# Designing a minibinder against a DUF4873 domain protein

The target is a DUF4873 domain-containing protein from Mycobacteriales.

Target sequence: MRWRRARRGKYAADDPQAAFTDPEPAPDYSGPALLDAPGAEVAVRVALTGHLDPTDGLFHWYGRVSAAGAAELPDPGRGQVFLTVPGSAPAPGILQERDPWGNLRIAGIGAPPFPM

Starting binder sequence: QQQRRRRANARASERAREEFLRRMFRIMAPELLRELERAAAAGGEGEEEALRRLRRDLEWFLRFMREYLAAQQQ

Folding the sequences together gives this model.
């Protein structure tokens, strides 16, 4: 996506400023969590957000999961995992692709693992 | 009727936070203890490496605990 340089011209900036990439919106939850996957229980850090999807009327939540130390993140499988944050019930989700930094993406539908 | 529901929700949240903490210790404490034992048994260059690893993981654990405590005050 290109960003308009807004000096005088009012043009969309041609923004190679990928180095200063537009900040992502603040997540709805960022902090510690527990990840339960088949054969693994892992302490993680997460950054999660979500929205009510108008097409199905359900809440969709998603975000990133990063390792919280020496522990390795489980491989993305086809099985359901559960994500728990402090004070909330475990929420079912699915692990998705790794990013170039080794973090995993996670997504779920229904009640999110974080308070709304 | 509403007050009873609020008390029940608060108590459930407190139990959930305590359970989270217990699970977190169960996962992390054995690893920290193994690292401490390695540091205590190591010598020379091995000791320095073991101490660096222990410090890294202990700092992570302490950060995790601080974030947990901050989440409780919300």
């Amino acid at each position: 996506m290109r960003w308009r340089r807004a000096r005088r011209g009012k043009y969309a900036a041609d923004d190679p400023q990928a180095a200063f990439t537009d900040p992502e919106p603040a997540p709805d939850y960022s902090g510690p969590a527990l990840l339960d996957a088949p054969g693994a229980e892992v302490a993680v850090r997460v950054a999660l957000t979500g929205h009510l999807d108008p097409t199905d009327g359900l809440f969709h939540w998603y975000g990133r999961v990063s390792a919280a130390g020496a522990a390795e993140l489980p491989d993305p499988g086809r099985g359901q995992v559960f994500l728990t944050v402090p004070g909330s019930a475990p929420a079912p989700g699915i692990l998705q692709e790794r990013d170039p930094w080794g973090n995993l993406r996670i997504a779920g539908i229904g009640a999110p693992p974080f308070p709304m | 009727q509403q007050q009873r529901r609020r008390r029940a929700n608060a108590r459930a949240s407190e139990r959930a936070r305590e359970e989270f903490l217990r699970r977190m210790f169960r996962i992390m404490a054995p690893e920290l203890l193994r690292e401490l034992e390695r540091a205590a048994a190591a010598g020379g260059e091995g000791e320095e490496e073991a101490l660096r690893r222990l410090r890294r993981d202990l700092e992570w654990f302490l950060r995790f605990m601080r974030e947990y405590l901050a989440a409780q005050q919300q």

All structures and binding effects here are computed estimates that experiments would need to confirm.

## Asp57Thr and Trp60Tyr

On the binder's second helix, Asp57 grazes the target's Ala70, and Trp60 rests on its Ala43 and Ala68. What would you expect Asp57Thr and Trp60Tyr to do to binding?

They probably strengthen it, and this becomes the working design. Tyr60 keeps the old contacts, adds the target's Val44 and Arg45, and hydrogen-bonds to the Val44 backbone. Thr57 hydrogen-bonds to the target's Ala70 backbone. Hydroxyl groups seem to suit these exposed backbone atoms, though neither mutation can take sole credit.

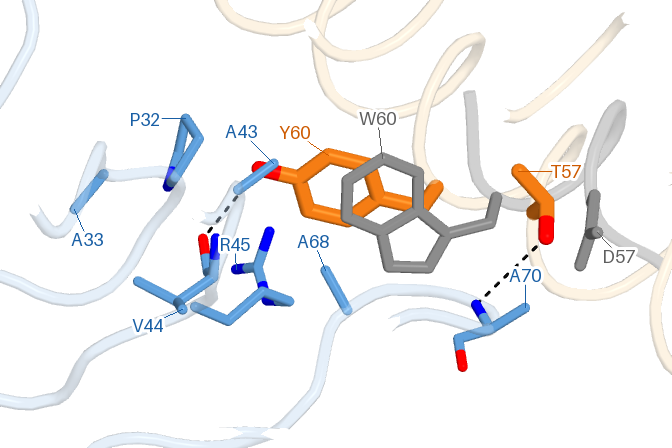
Trp60Tyr and Asp57Thr near the target's Val44, Arg45 and Ala70, with old side chains gray, new ones orange and target residues blue. In every panel, a dashed line is a polar contact in that particular model; only those that persist from model to model count as bonds in the text.

## Ile27Asp and Glu67Lys

Ile27, on the binder's first helix, lies against the target's Leu34 and Glu41, while Glu67, on the second, forms a salt bridge with the target's Arg45. Would Ile27Asp and Glu67Lys be worth keeping?

No, predicted binding falls sharply, and no reliable bound arrangement emerges. Repulsion is a plausible cause, since Asp27 would bring negative charge toward Glu41 and Lys67 positive charge toward Arg45.

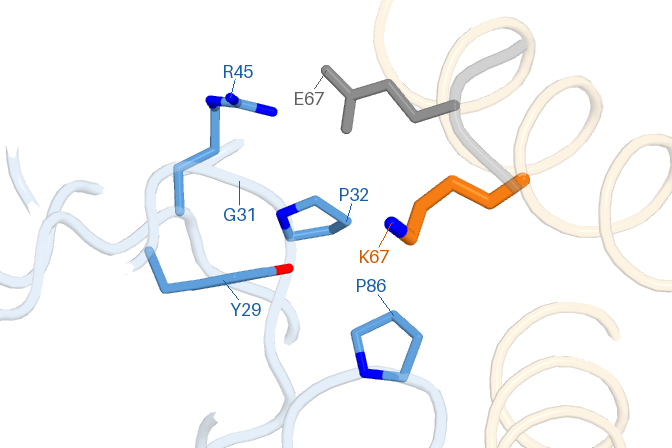
Glu67Lys, overlaid on the earlier pose, near the target's Pro32 and Arg45.

## Phe20Glu and Arg63Pro

The binder's Phe20 covers the target's Ala33, Leu34, Thr84, Val85 and Pro86, and Arg63 sits against the target's like-charged Arg45. Should I worry that Phe20Glu and Arg63Pro might wreck binding?

Yes, binding is predicted to worsen greatly, and the binder cannot be placed with confidence. Glutamate would put charge on a largely nonpolar patch, and proline tends to break helices. Either could be responsible.

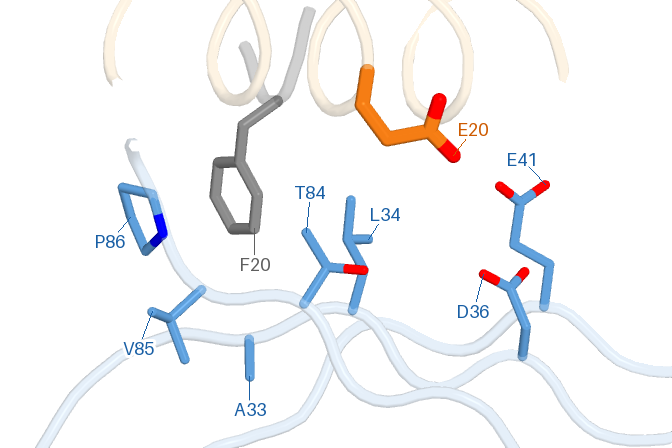
Phe20Glu, overlaid on the earlier pose, near the target's Leu34, Val85 and Pro86.

## Phe20Gln and Phe64Asp

The binder's Phe20 occupies that same patch, and Phe64 rests on the target's Pro32. What would you expect from Phe20Gln with Phe64Asp?

Binding probably becomes much weaker, and the modelled complex is uncertain. Aromatic rings pack well against proline and other nonpolar side chains, so making both positions polar likely removes much of the interface's hydrophobic center.

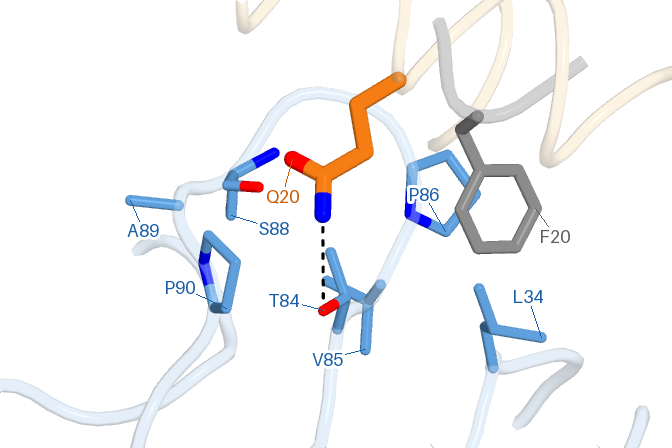
Phe20Gln with the target's Leu34, Thr84, Val85 and Pro86.

## Glu35His, Arg56Glu and Ala71Met

The binder's Glu35 and Arg56 touch a target loop at Ala70 and Gly69, respectively, while the binder's Ala71 has no stable contact. If Glu35His, Arg56Glu and Ala71Met were adopted, would they be worth keeping?

Yes, predicted binding improves, and all three enter the working design. Met71 reaches the target's Pro86, Glu56 still meets Gly69, and His35 only brushes Ala70. The binder's Thr57 loses its hydrogen bond, so that bond appears dispensable. Methionine's longer nonpolar reach may help, though its effect is not isolated.

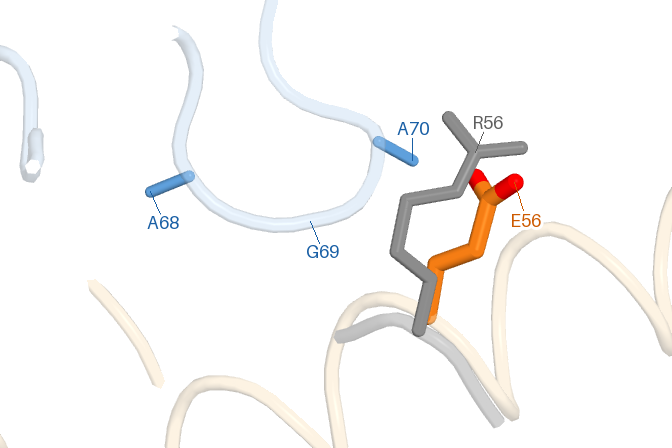
Arg56Glu beside the target's Ala68, Gly69 and Ala70.

## Glu31Asp, Tyr60Leu and Arg63Tyr

The binder's Glu31 skims the target's Ala71, Tyr60 hydrogen-bonds to the target's Val44 backbone, and Arg63 leans on the target's Arg45. I'm worried Glu31Asp, Tyr60Leu and Arg63Tyr might ruin binding. Should I be?

Yes, a large loss is predicted, with no trustworthy placement of the binder. Leucine has neither tyrosine's flat ring nor its hydroxyl, which may matter, but the other mutations could also contribute.

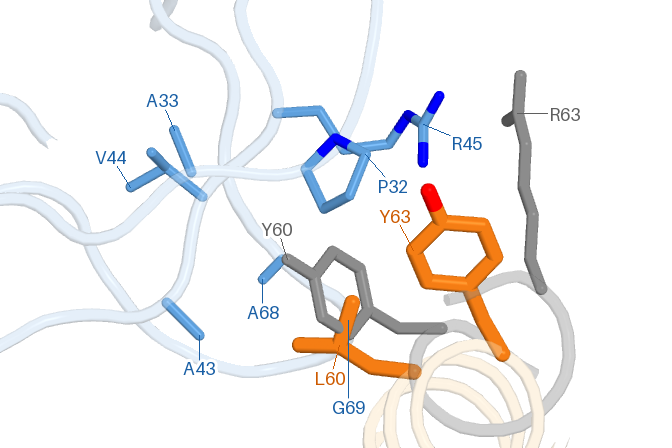
Tyr60Leu and Arg63Tyr, overlaid on the earlier pose, near the target's Ala43, Val44 and Arg45.

## Glu59Arg and Tyr68Phe

Neither Glu59 nor Tyr68, both on the binder's second helix, holds a lasting target contact in the working design. What would you expect Glu59Arg and Tyr68Phe to do?

They probably strengthen binding, and both join the working design. Phe68 settles on the target's Pro86, which the binder's Arg17 leaves. A ring without a hydroxyl may suit this nonpolar spot better. Arg59 makes no stable target contact, so contacts cannot explain any share it has in the gain.

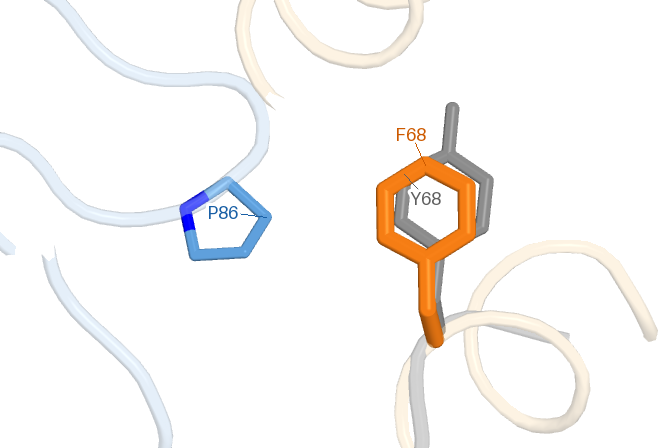
Tyr68Phe beside the target's Pro86.

## Thr57Ser, Tyr60Ala and Arg63Gln

The binder's Thr57 brushes the target's Gly69 and Ala70, Tyr60 spans its Ala43, Val44, Arg45 and Ala68, and Arg63 meets its Arg45. Would Thr57Ser, Tyr60Ala and Arg63Gln be worth adopting?

No, predicted binding declines steeply. Ser57 behaves much like threonine, but Ala60 reaches only Ala68 and Gln63 hardly meets Arg45. Lost packing along that target strand, together with the lost backbone hydrogen bond, likely outweighs any relief of charge repulsion.

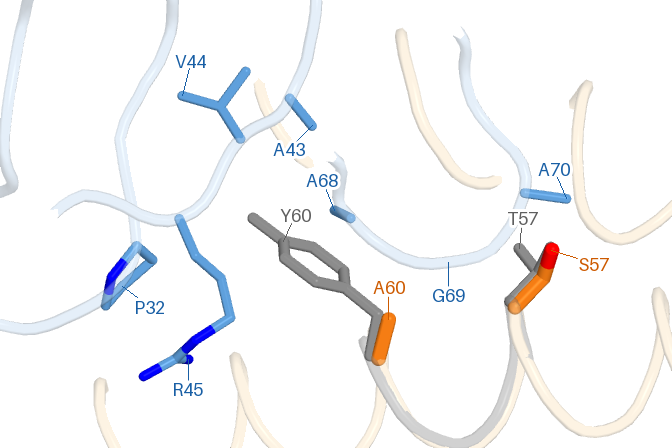
Tyr60Ala and Thr57Ser near the target's Val44, Arg45, Ala68 and Ala70.

## Phe20Leu and Met24Leu

The binder's Phe20 covers the target's Pro32 to Leu34 and Thr84 to Pro86. A helical turn away, Met24 touches the target's Leu34 and Ala43. Should I fear for binding with Phe20Leu and Met24Leu?

Yes, it is predicted to be far weaker. Both leucines merely graze Leu34, and the binder shifts, with its Ala16 leaving the target's Gly87. Being hydrophobic is apparently not enough, and the ring's breadth or methionine's reach may be needed too.

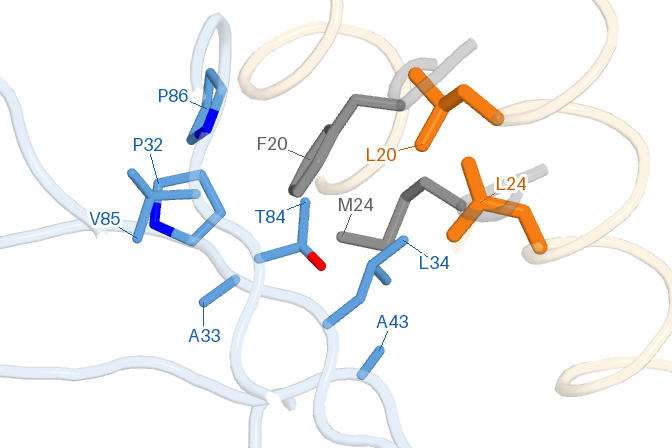
Phe20Leu and Met24Leu near the target's Leu34, Ala43 and Pro86.

## Ser13Tyr and Tyr60Ala

Ser13, early in the binder's first helix, just reaches the target's Gly87, while Tyr60 lies along the target's Ala43 to Arg45. How would you expect binding to respond to Ser13Tyr and Tyr60Ala?

It probably weakens. Tyr13 lies against Gly87, but Ala60 touches only the target's Ala68. The binder's Met28 and Phe64 now meet Ala43, while its Met24 loses contact. This rearrangement and the added ring at the edge seem unable to replace Tyr60.

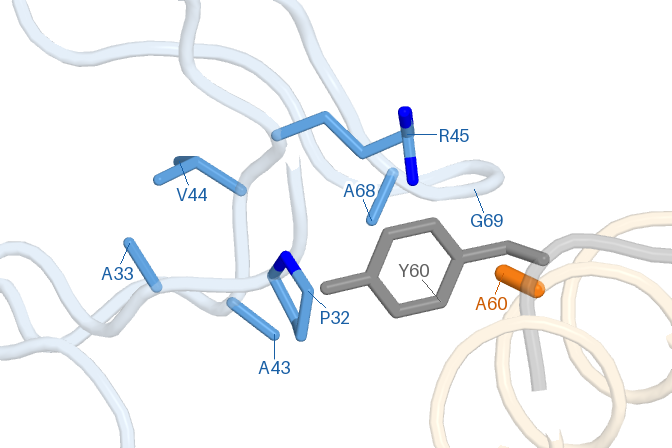
Tyr60Ala near the target's Ala43, Val44, Arg45 and Ala68.

## Glu31Leu and Phe64Gln

The binder's Glu31 lightly touches the target's Ala71, and Phe64 sits on the target's Pro32. Would Glu31Leu and Phe64Gln earn a place?

No, predicted binding drops a long way. Neither new residue holds a target contact, and the binder moves, loosening its packing on the target's Ala43, Val44 and Arg45. Since Glu31 contributes little contact, losing the ring on Pro32 is the likelier cause.

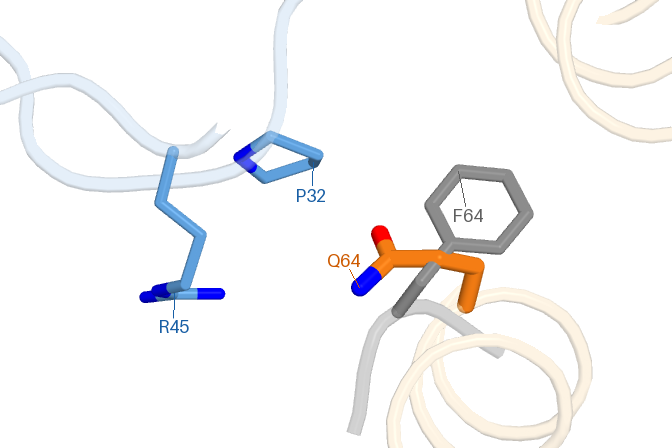
Phe64Gln near the target's Pro32 and Arg45.

## Glu56Asp, Tyr60Asp and Glu67Asp

The binder's Glu56 meets the target's Gly69, Tyr60 bonds to its Val44 backbone, and Glu67 pairs with its Arg45. Is there reason to worry about Glu56Asp, Tyr60Asp and Glu67Asp?

Yes, binding is predicted to suffer badly. Asp67 keeps the salt bridge, and Asp56 only skims Gly69. Asp60 hydrogen-bonds to the Gly69 backbone but abandons the Ala43 to Arg45 strand. A hydrogen bond to the loop seems a poor substitute for tyrosine's fit along the strand.

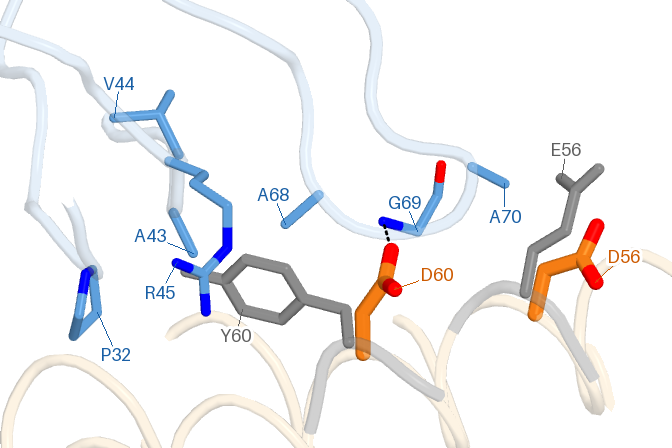
Tyr60Asp and Glu56Asp near the target's Val44, Ala68 and Gly69.

## Ser13Ala and Glu67Trp

The binder's Ser13 grazes the target's Gly87, and Glu67 offsets the charge of the target's Arg45. What effect would you expect from Ser13Ala and Glu67Trp?

Binding probably weakens. Ala13 still grazes Gly87, and Trp67 spreads over the target's Trp3, Tyr29, Pro32 and Pro86. However, the salt bridge disappears, the binder's Arg63 stops packing on Arg45, and its Phe68 leaves Pro86. The extra bulk seems to cost more than it adds.

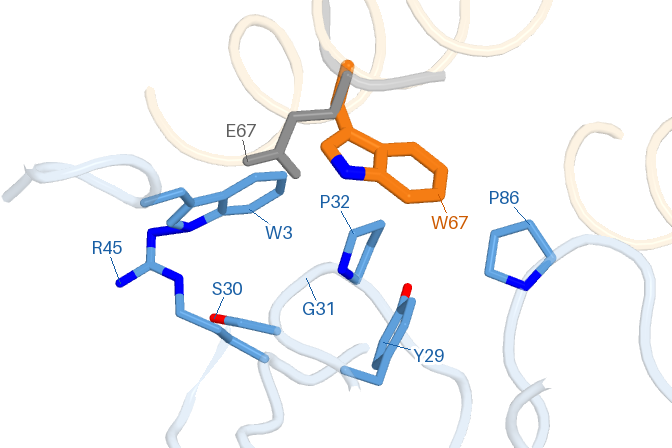
Glu67Trp among the target's Trp3, Tyr29, Pro32, Arg45 and Pro86.

## Arg23Ala and Arg63Phe

The binder's Arg23 rests on the target's Leu34 and forms salt bridges with its Asp36 and Glu41, while Arg63 adjoins the target's Arg45. If Arg23Ala and Arg63Phe were adopted, should they stay?

No, predicted binding is much poorer. Phe63 touches the target's Gly31, Pro32 and Arg45, but Ala23 retains only slight contact with Leu34, and the binder's Glu67 stops pairing with Arg45. Losing salt bridges on both helices probably outweighs the new packing.

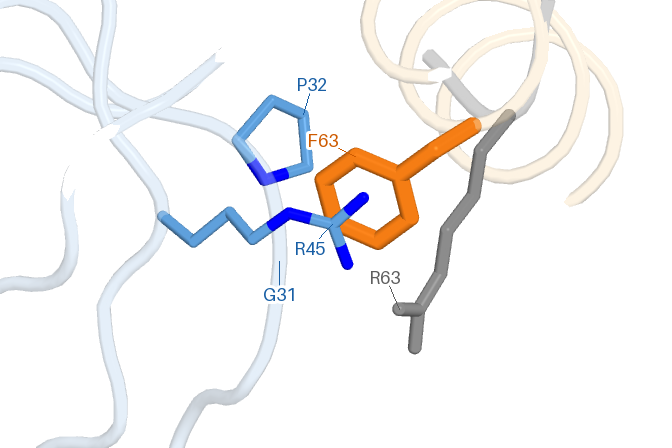
Arg63Phe beside the target's Gly31, Pro32 and Arg45.

## Tyr60Ala and Glu67Asp

The binder's Tyr60 and Glu67 both engage the target's Arg45, through packing and charge, respectively. Should I be concerned about Tyr60Ala with Glu67Asp?

Yes, binding is predicted to worsen. Asp67 preserves the salt bridge and touches the target's Pro32, while Ala60 contacts only the target's Ala68. With the charge pair intact, the missing tyrosine is the more likely explanation.

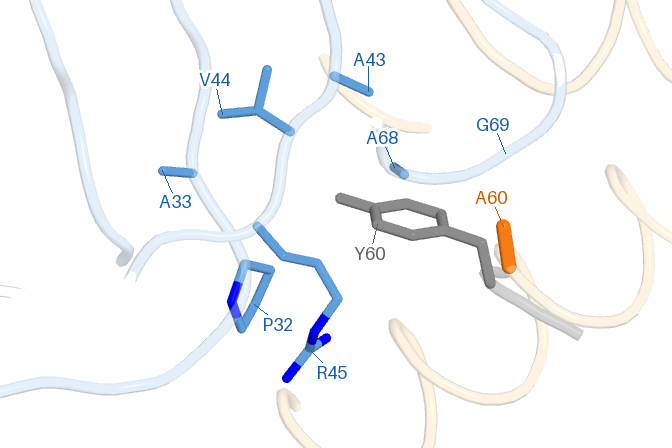
Tyr60Ala with the target's Ala43, Val44, Arg45 and Ala68.

## Met24Ile and Arg53Ile

The binder's Met24 lies against the target's Leu34 and Ala43, and Arg53 reaches the target's Ala70. What would you expect of Met24Ile and Arg53Ile?

They probably weaken binding greatly, and no dependable pose is found. Isoleucine is shorter than either residue and branches near the backbone, so it may fit poorly, but there are no reliable contacts to confirm this.

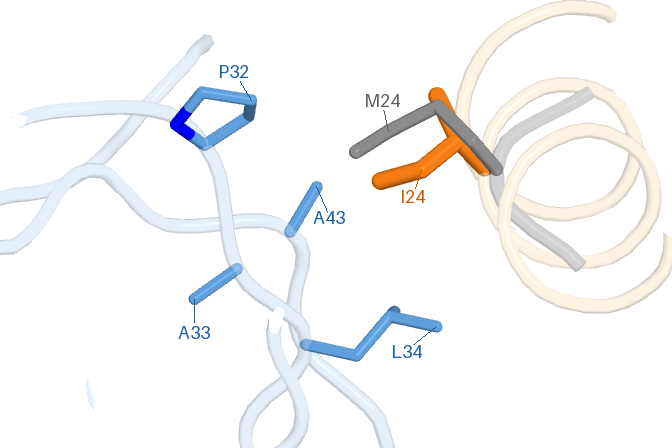
Met24Ile near the target's Leu34 and Ala43.

## Tyr60Ala and Met71Gln

The binder's Tyr60 covers the target's Ala43 to Arg45, and Met71 rests on the target's Pro86. Would Tyr60Ala and Met71Gln be worth retaining?

No, predicted binding declines heavily. Gln71 trades Pro86 for a hydrogen bond to the target's Tyr29, Ala60 leaves the strand, and the binder's Met24 loses its contacts. The polar bond apparently cannot repay so much lost packing.

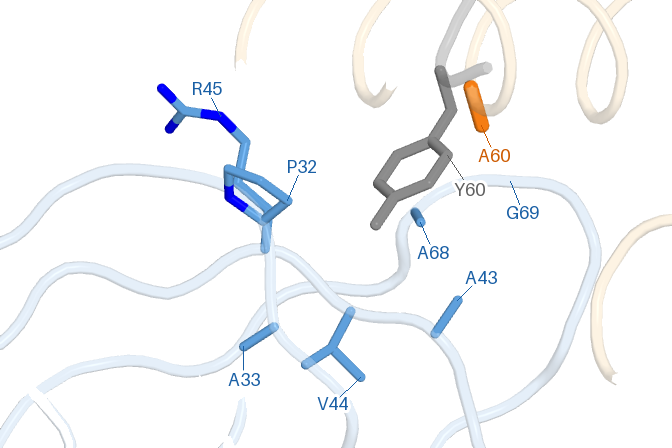
Tyr60Ala beside the target's Ala43, Val44, Arg45 and Ala68.

## Phe20Pro, Glu56Leu and Tyr60Met

The binder's Phe20 fills the patch around the target's Leu34 and Pro86, Glu56 touches its Gly69, and Tyr60 bonds to its Val44 backbone. Should I worry about Phe20Pro, Glu56Leu and Tyr60Met?

Yes, binding is predicted to be far worse, with no convincing bound position. Proline likely distorts the first helix while removing a central ring, and methionine cannot reproduce tyrosine's hydrogen bond.

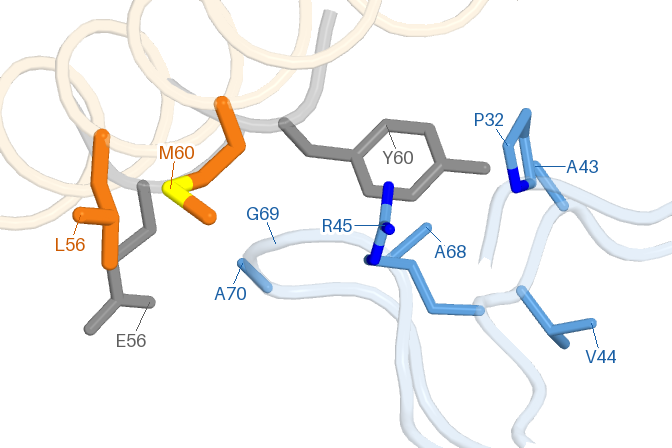
Tyr60Met and Glu56Leu, overlaid on the earlier pose, near the target's Val44, Arg45 and Gly69.

## The final design

Which design comes out best overall?

It is the one carrying Glu35His, Arg56Glu, Asp57Thr, Glu59Arg, Trp60Tyr, Tyr68Phe and Ala71Met. It is predicted to bind far better than the starting binder, and its interface is modelled with confidence.

Final binder sequence: QQQRRRRANARASERAREEFLRRMFRIMAPELLRHLERAAAAGGEGEEEALRRLRETLRYFLRFMREFLAMQQQ

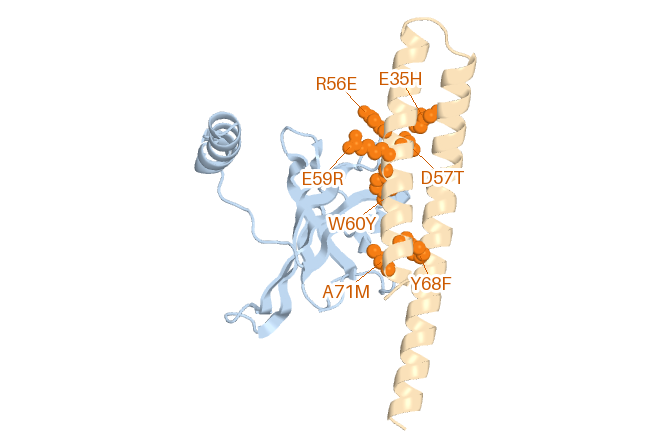
The whole final complex, with the target pale blue, the binder pale orange and side chains that differ from the start as orange spheres.

## What this target wants

What do the predictions favor in a binder?

They favor a nonpolar center shared between the two helices. The binder's Phe20 covers the patch around the target's Leu34 and Pro86, flexible Met24 reaches Leu34 and Ala43, Phe64 sits on Pro32, and Phe68 and Met71 meet Pro86. At binder position 60 they favor tyrosine, which combines packing along the target's strand with a hydrogen bond to its Val44 backbone.

Around that center they favor complementary charges, with the binder's Arg23 facing the target's Asp36 and Glu41, Arg26 facing Glu41, and Glu67 facing Arg45. The binder's Arg63 looks mismatched beside Arg45, yet no design replacing it improves.

The predictions argue against shrinking the central rings or making them charged, placing proline within the helices, and trading salt bridges for bulk. Because the mutations come in groups, each single-position preference remains an inference.